# Designing a minibinder against a hydrophobic face of a bacterial acetyltransferase

A surface made largely of phenylalanine, leucine and methionine poses a problem of fit: it offers few directional hydrogen bonds to fix a partner in place. This site, on the bacterial enzyme 2,3,4,5-tetrahydropyridine-2,6-dicarboxylate N-acetyltransferase, was such a surface, mostly helical and bordered by charged side chains.

Target sequence: MIKRLFLKLTFHILKTFLKPLDGRMPRFYMMGYNFILKMVGVKMNGLPRYISTQVRFDDFNKIYLSERVVISEKVILLTHDYSLTTGLIALNKKPDTDLAFKKEIHIGRNVFIGMGAIIMPGTIIHDNVVIGAGSVVRGTIDSDAVVIGNPAQIIGKLTEKALRWEQHMESSLIKKDRI

Starting binder, 67 residues in three helices: SKKIKKAMKAFLAALKALQNATEDGDVKEAIALIKLLKELVKEAIRRADNGDDDDDDDYDYFYEYFQ

This is the structural model for those sequences.
């Protein structure tokens, strides 16, 4: 009867139970959270590695996640946009009802989405991408990219930046071990 | 680690039972399973407080179970 509403209510109740484990017992936490996200309609090709309970999902069934996706807290995944109606009215059209673009979000394998990023409707993020904190992302992001800003811009290849990050990590570890 | 694997198995089984009860419209069973799931999460929290951990072996097992 009202199975879809009950399912969403159940999801939010179970998410509330899981919140104290966010950052603790990471395997148990993600097993549960991935399950309830799939239950409410999120599409998964592989399993996300980490998703904060503070991530906002618009339309669950329009969100596609892949293996080893990391979604940090306060990320917003938008799948509808009612600004269409505003645009039509500005063109002196008189739509009978509010109209929205409803578009899917696709997130590829090994993608990290930094805290507070906003992913706009219709965004496609391919494999091996880092989205910087607070970025506003739309359109298609090709593989092997680091992306920041509003509007989000590619600032380099992830593989190239990772080599530099690896150097700094090794130097830091060597210094700590020597102390 | 054996106790954590048992808890994860029980949790996943209860989640699957809840999904089935919800799809069948069995509200009474669904509510009972939500209460069970709450207690299973409380147990996981208590184990974390006592220094128990979950490891990659536990994750790999349940990764296949999800597929």
């Amino acid at each position: 009867m009202i199975k879809r509403l009950f399912l969403k209510l159940t999801f939010h109740i179970l998410k509330t139970f899981l919140k104290p484990l966010d950052g603790r017992m990471p395997r148990f936490y993600m097993m549960g959270y991935n399950f309830i996200l799939k239950m409410v309609g999120v599409k998964m090709n592989g399993l996300p590695r980490y998703i904060s309970t503070q991530v906002r999902f618009d339309d669950f069934n329009k969100i596609y996640l892949s293996e080893r996706v990391v979604i940090s807290e306060k990320v917003i995944l938008l799948t509808h946009d009612y600004s269409l109606t505003t645009g039509l009215i500005a063109l002196n059209k008189k739509p009978d009802t509010d109209l929205a673009f409803k578009k899917e979000i696709h997130i590829g394998r090994n993608v990290f989405i930094g805290m507070g990023a906003i992913i706009m409707p219709g965004t496609i993020i391919h494999d091996n991408v880092v989205i910087g904190a607070g970025s506003v992302v739309r359109g298609t992001i090709d593989s092997d990219a680091v992306v920041i800003g509003n509007p989000a811009q590619i600032i380099g290849k992830l593989t190239e930046k990772a080599l530099r990050w690896e150097q700094h990590m090794e130097s830091s570890l060597i210094k700590k071990d020597r102390i | 680690s054996k106790k954590i694997k048992k808890a994860m198995k029980a949790f996943l089984a209860a989640l699957k039972a809840l999904q089935n009860a919800t799809e069948d419209g069995d509200v009474k069973e669904a509510i009972a399973l939500i209460k069970l799931l709450k207690e299973l999460v409380k147990e996981a929290i208590r184990r974390a407080d006592n220094g128990d951990d979950d490891d990659d072996d536990d994750y790999d097992y349940f990764y296949e179970y999800f597929q």

All structures and mutational effects described here came from computation, and none from experiment.

The binder's first two helices lay against the target's nonpolar residues from Phe6 to Met39. An acidic loop approached the target's Arg27, and the third helix reached its Met31, Leu47 and Glu67. A script chose the mutations, and each candidate was compared with the best design so far, the template.

## K16G, D55K, Y59F and Q67L

With K16G, D55K, Y59F and Q67L, predicted binding was much weaker. In the binder's first helix, Gly16 lost most of the contact that lysine had made with the target's Phe35, and glycine also tends to destabilize helices. Loop residue Lys55 brought a positive charge near the target's Arg27 and Arg178. The binder's Phe59 kept the tyrosine's contact with target Arg27 and added Met31, while position 67 stayed out of the interface. Either the glycine or the charge reversal could have been costly, but neither was tested alone.

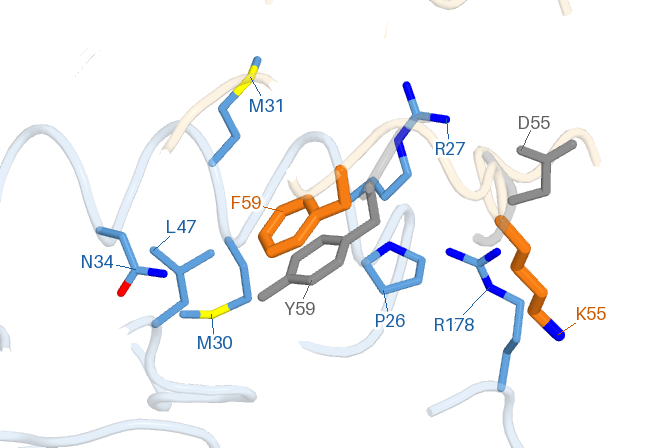
Y59F and D55K near the target's Arg27, Met31 and Arg178, with old side chains in gray, new ones in orange and target residues in blue. The close-ups each come from a single predicted structure, whose polar contacts are dashed; the text counts only contacts that most of the models share.

## A44S

A44S, in the second helix, scored far below the template. The binder's Ala44 had rested against the target's Phe28. Serine still touched that ring and reached Met25, but the binder shifted, and its Asp54 lost contacts with target Met25 and Arg27, including a hydrogen bond to the Arg27 backbone. A hydroxyl was probably hard to accommodate among these nonpolar neighbors.

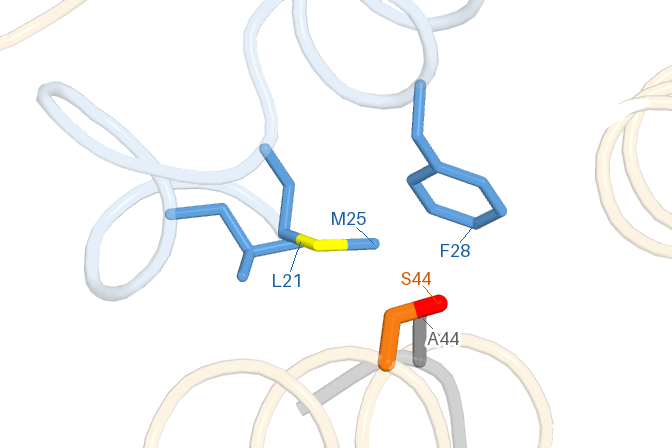
A44S beside the target's Leu21, Met25 and Phe28.

## L37A, A48E, D49Q and Y63F

The candidate carrying L37A, A48E, D49Q and Y63F ranked far lower, and the model could not place it reliably. In the template's second helix, Leu37 had touched target Leu14, Ala48 had sat against Arg24 and Met25, and Asp49 had formed a salt bridge with Arg24. Binder Tyr63 had hydrogen-bonded to target Glu67, which a phenylalanine side chain cannot do. Without a dependable structure, the loss could not be divided among these changes.

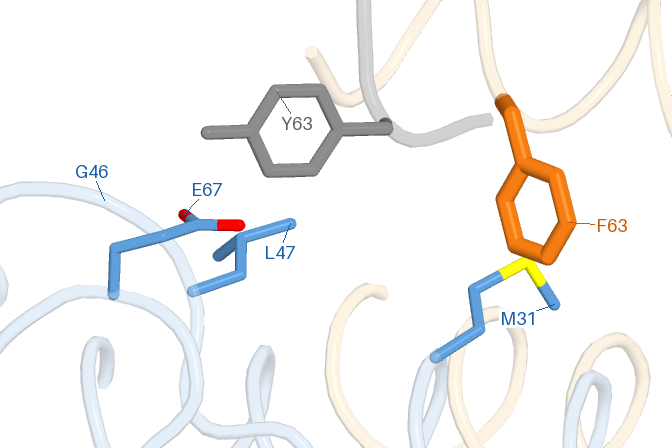
Y63F, with the variant laid onto the earlier design's pose, near the target's Leu47 and Glu67.

## L37A

On its own, L37A was predicted to impair binding severely, again leaving the binder's position uncertain. This mutation was therefore enough to account for the previous result, although its companions were not thereby cleared. Alanine was presumably too short to reach the target's Leu14, and may also have left a cavity between the binder's own helices.

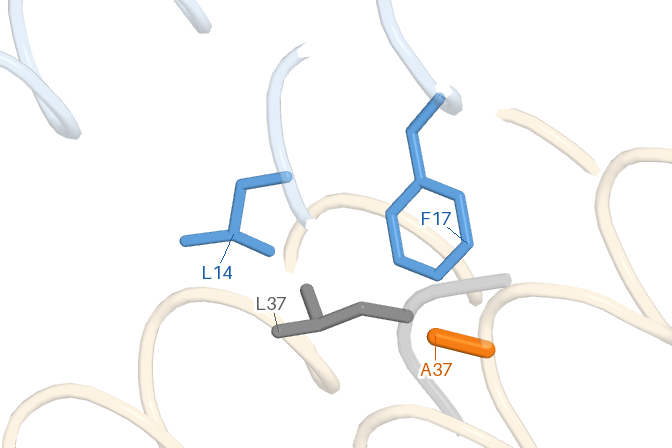
L37A next to the target's Leu14 and Phe17.

## T22L

T22L made the modelled interaction stronger. Near the end of the binder's first helix, threonine had touched the target's Phe6 and Leu7, whereas leucine settled against Thr10. Binder Val41 gained target Leu21, while Ile45 lost it, Phe11 lost Gly32, and the salt bridge from binder Asp49 to target Arg24 disappeared.

That exchange did not obviously explain the gain. Leucine suits a helix better than threonine and offers more nonpolar surface, and either property may have helped. This candidate became the template.

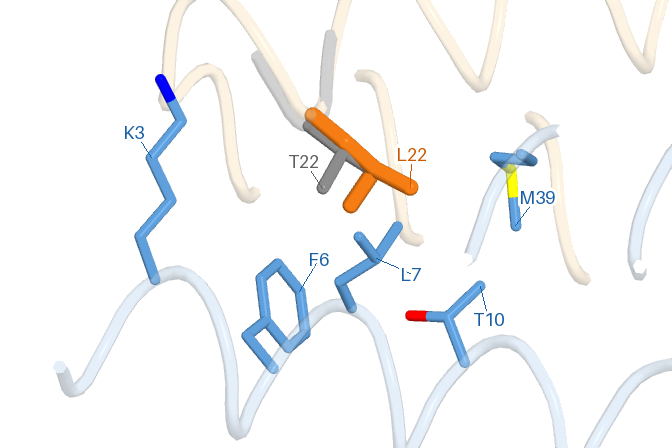
T22L among the target's Phe6, Leu7, Thr10 and Met39.

## A7L, Q19T, I34Y and F66Y

Together, A7L, Q19T, I34Y and F66Y left predicted binding about the same. Binder Leu7 only grazed target Phe28, as alanine had, and Thr19 kept Met39 but let go of Phe35. Both new tyrosines found polar partners: Tyr34 hydrogen-bonded to target Thr10, and Tyr66 to the backbone of Met31. However, binder Leu37 moved from target Leu14 to Phe17, and binder Asp56 lost its salt bridge with Arg27. Gains and losses may have cancelled, and the template was retained.

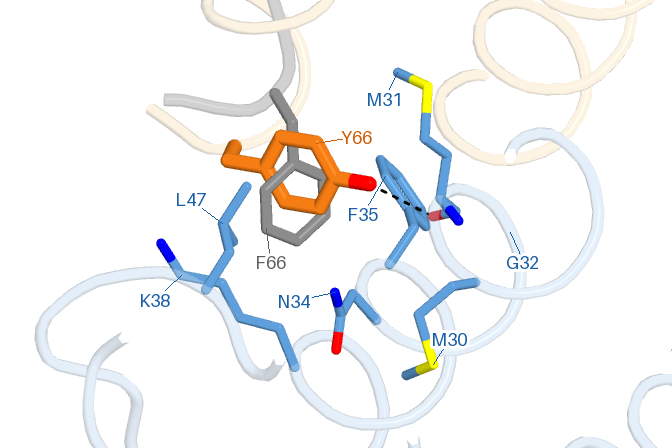
F66Y near the target's Met31, Asn34, Phe35, Lys38 and Leu47.

## A7L, K35A, D54E and F66L

The combination of A7L, K35A, D54E and F66L scored above the template. This time binder Leu7 made firm contact with target Phe28, while position 35 remained outside the interface. In the loop, Glu54 preserved the aspartate's hydrogen bonds to the backbone of target Arg27 and Phe28. It gave up the Arg27 salt bridge but added contact with Pro26 and a backbone hydrogen bond with Arg178.

In the third helix, Leu66 kept target Phe35 and Leu47, traded Asn34 for Met31, and formed a backbone hydrogen bond with Lys38. The salt bridge between binder Asp49 and target Arg24 also returned. No single mutation could be credited, and all four were carried into the new template.

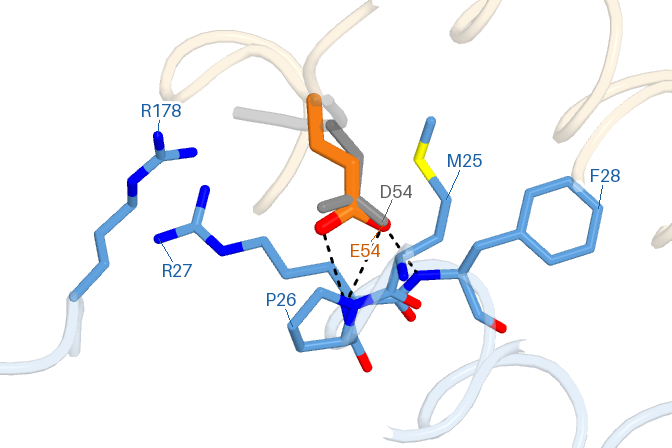
D54E beside the target's Met25, Pro26, Arg27, Phe28 and Arg178.

## L15N, V41T, D52E and Y59V

Predicted binding became far weaker with L15N, V41T, D52E and Y59V. Binder Asn15 still met target Phe35, but with a polar amide where leucine had been. Thr41 kept target Phe17 and lost Leu21, and Val59 no longer reached Met31. Loop position 52 remained at the fringe of target Met25. Burying polar groups against nonpolar partners was a plausible cause, though the smaller residue at 59 may have contributed.

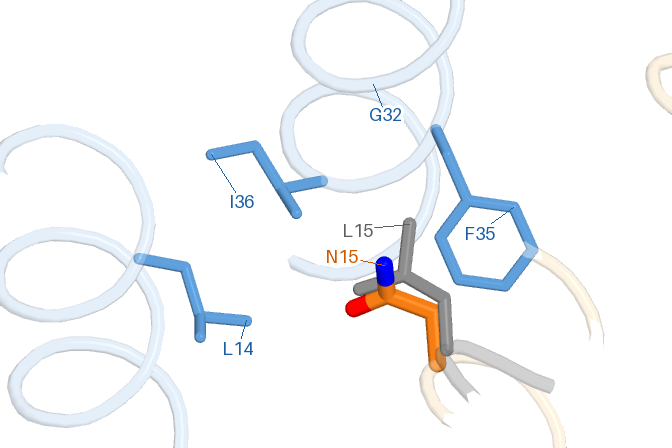
L15N near the target's Leu14, Gly32, Phe35 and Ile36.

## D53E

D53E made no appreciable difference to the ranking. The binder's Asp53 had formed a salt bridge with target Arg178, whereas glutamate found no lasting partner. That ion pair thus seemed to contribute little, as is common when water competes for exposed charges. The template kept its aspartate.

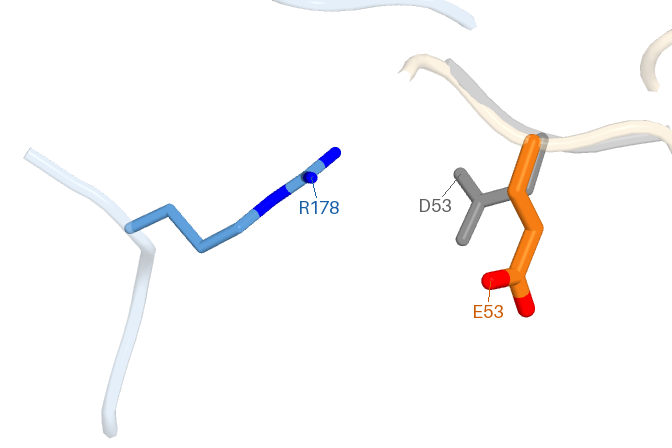
D53E and the target's Arg178.

## Q19R, D49K, D53W and Y59I

The set Q19R, D49K, D53W and Y59I ranked far below the template. Binder Arg19 held target Phe35 but lost Met39, and Lys49 replaced the salt bridge to Arg24 with a like charge. Trp53 exchanged the Arg178 ion pair for contact with target Met25 and Phe28, while Ile59 lost Met31 and most of its contact with Arg27. Binder Leu22 also came away from target Phe6 and Met39. The shift toward positive charge may have hurt beside the target's arginines, but it was not isolated.

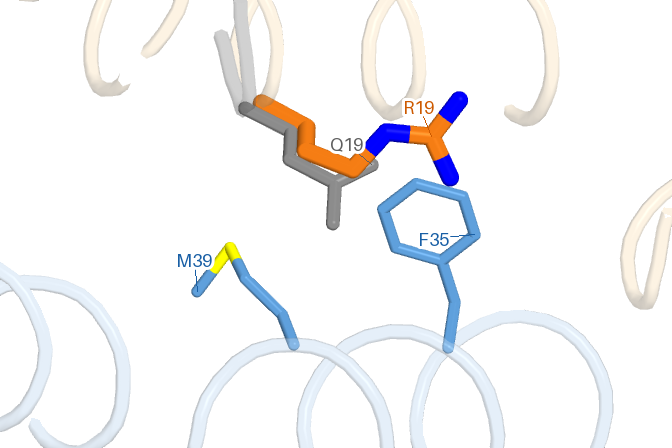
Q19R beside the target's Phe35 and Met39.

## K16R, V27Y, A30Y and L66S

After K16R, V27Y, A30Y and L66S, the modelled interaction was essentially unchanged. Binder Arg16 lay against target Phe35 as lysine had. Positions 27 and 30 both left target Phe6, with Tyr30 hydrogen-bonding to Thr10 instead. Ser66 lost target Met31 and Phe35 but retained Leu47 and the backbone hydrogen bond with Lys38. These outer positions appeared adaptable, at least in combination, and the template stood.

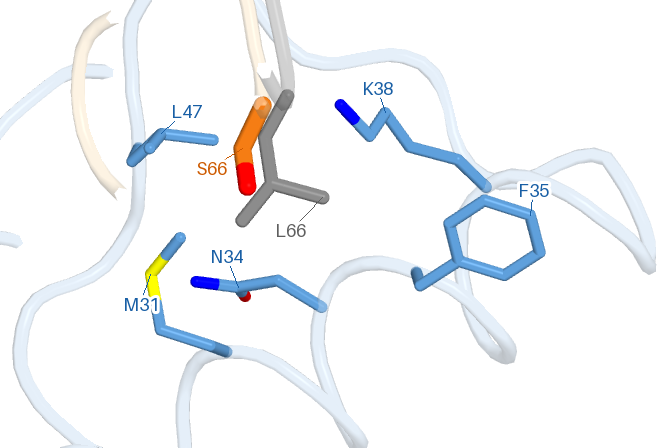
L66S near the target's Met31, Phe35, Lys38 and Leu47.

## F11L, L18I, Q19E and Y63N

F11L, L18I, Q19E and Y63N were predicted to impair binding greatly, and no reliable arrangement of the complex emerged. In the template's first helix, Phe11 had contacted target Leu18 and Phe28, the binder's own Leu18 had met Thr10, and Gln19 had spanned Phe35 and Met39. Binder Tyr63 had engaged target Leu47 and Glu67. Removing the central ring at 11 was a reasonable suspect, but only that.

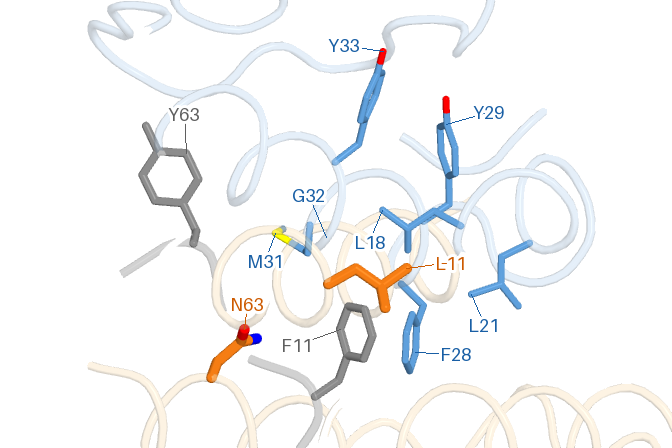
Y63N and F11L, with the variant laid onto the earlier design's pose, shown with the target's Leu18, Phe28, Met31 and Gly32.

## Y63R

Y63R scored level with the template and was not adopted. Arginine in the binder's third helix kept the contact with target Leu47 and replaced the tyrosine's hydrogen bond to Glu67 with a salt bridge. Binder Gln67 also reached Leu47. Both tyrosine and arginine carry a hydrogen-bond donor beyond a nonpolar stem, which probably let them serve equally.

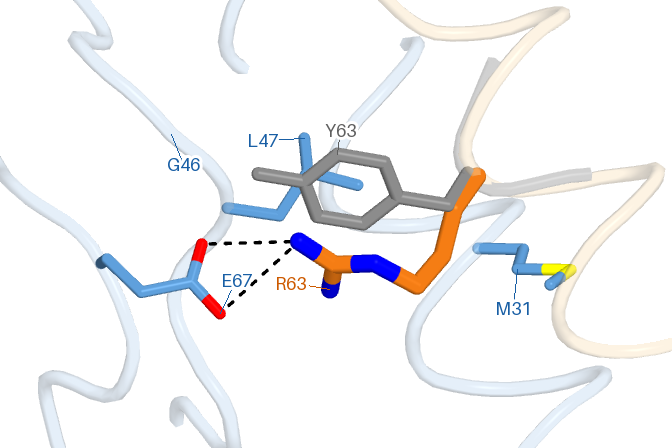
Y63R beside the target's Leu47 and Glu67.

## I34F, A44K, A48E and L66D

With I34F, A44K, A48E and L66D, the binder shifted and ranked much lower. Its Phe34 kept target Thr10 and exchanged Phe17 for Ile13 and Leu14. Lys44 traded target Leu21 for Met25, Glu48 lost Arg24, and Asp66 left the interface. As with serine earlier, a larger, polar residue at 44 coincided with a displaced binder, suggesting a tight nonpolar spot, although the other mutations could have shared the blame.

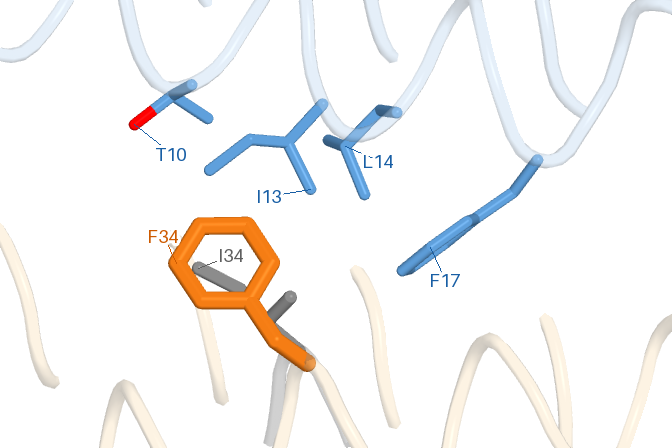
I34F among the target's Thr10, Ile13, Leu14 and Phe17.

## L37I, K38M, D53N and E54G

Predicted binding was weaker with L37I, K38M, D53N and E54G. Binder Ile37 and Met38 preserved the contacts with target Leu14 and Phe17, respectively. Asn53 lost the Arg178 salt bridge, which had already seemed dispensable. Gly54 lost every contact the glutamate had made, including the hydrogen bonds to the backbone of target Arg27 and Phe28. That made E54G the likeliest cause, though it was not tested separately.

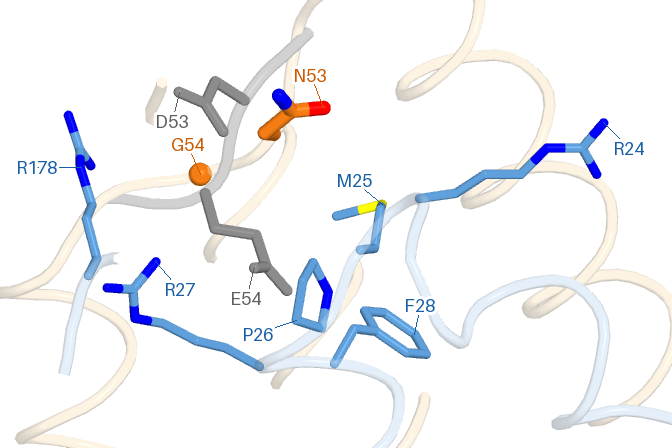
E54G and D53N near the target's Arg24, Met25, Arg27, Phe28 and Arg178.

## The final design

The best design combined T22L with A7L, K35A, D54E and F66L. It ranked far above the starting binder, and its interface was predicted with confidence.

Final sequence: SKKIKKLMKAFLAALKALQNALEDGDVKEAIALIALLKELVKEAIRRADNGDDEDDDDYDYFYEYLQ

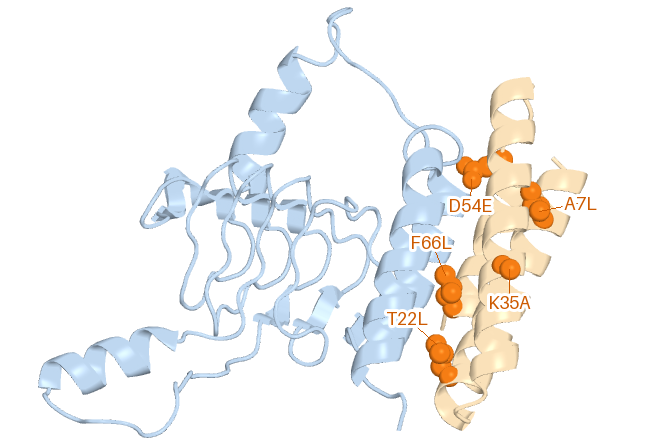
The final complex, with the target in pale blue, the binder in pale orange and side chains that differ from the start as orange spheres.

## What this target wants from a binder

The predictions favored a continuous nonpolar face on the first two helices. Single mutations gave the clearest evidence, supporting leucine over alanine at binder position 37 against target Leu14, alanine over serine at 44 against Phe28, and leucine over threonine at 22 near Thr10. Grouped mutations suggested keeping binder Phe11 against target Phe28, Leu15 against Phe35, Val41 against Phe17 and Leu21, and Tyr59 across Arg27 and Met31.

At the polar border, the models favored an acidic residue at binder position 54, able to hydrogen-bond to the backbone of target Arg27 and Phe28. Either tyrosine or arginine at 63 suited target Leu47 and Glu67, while position 66 and the salt bridge from 53 appeared less demanding. The predictions argued against shrinking central hydrophobic side chains or introducing polar groups among them and, more tentatively, against glycine at contact positions and positive charge near the target's arginines.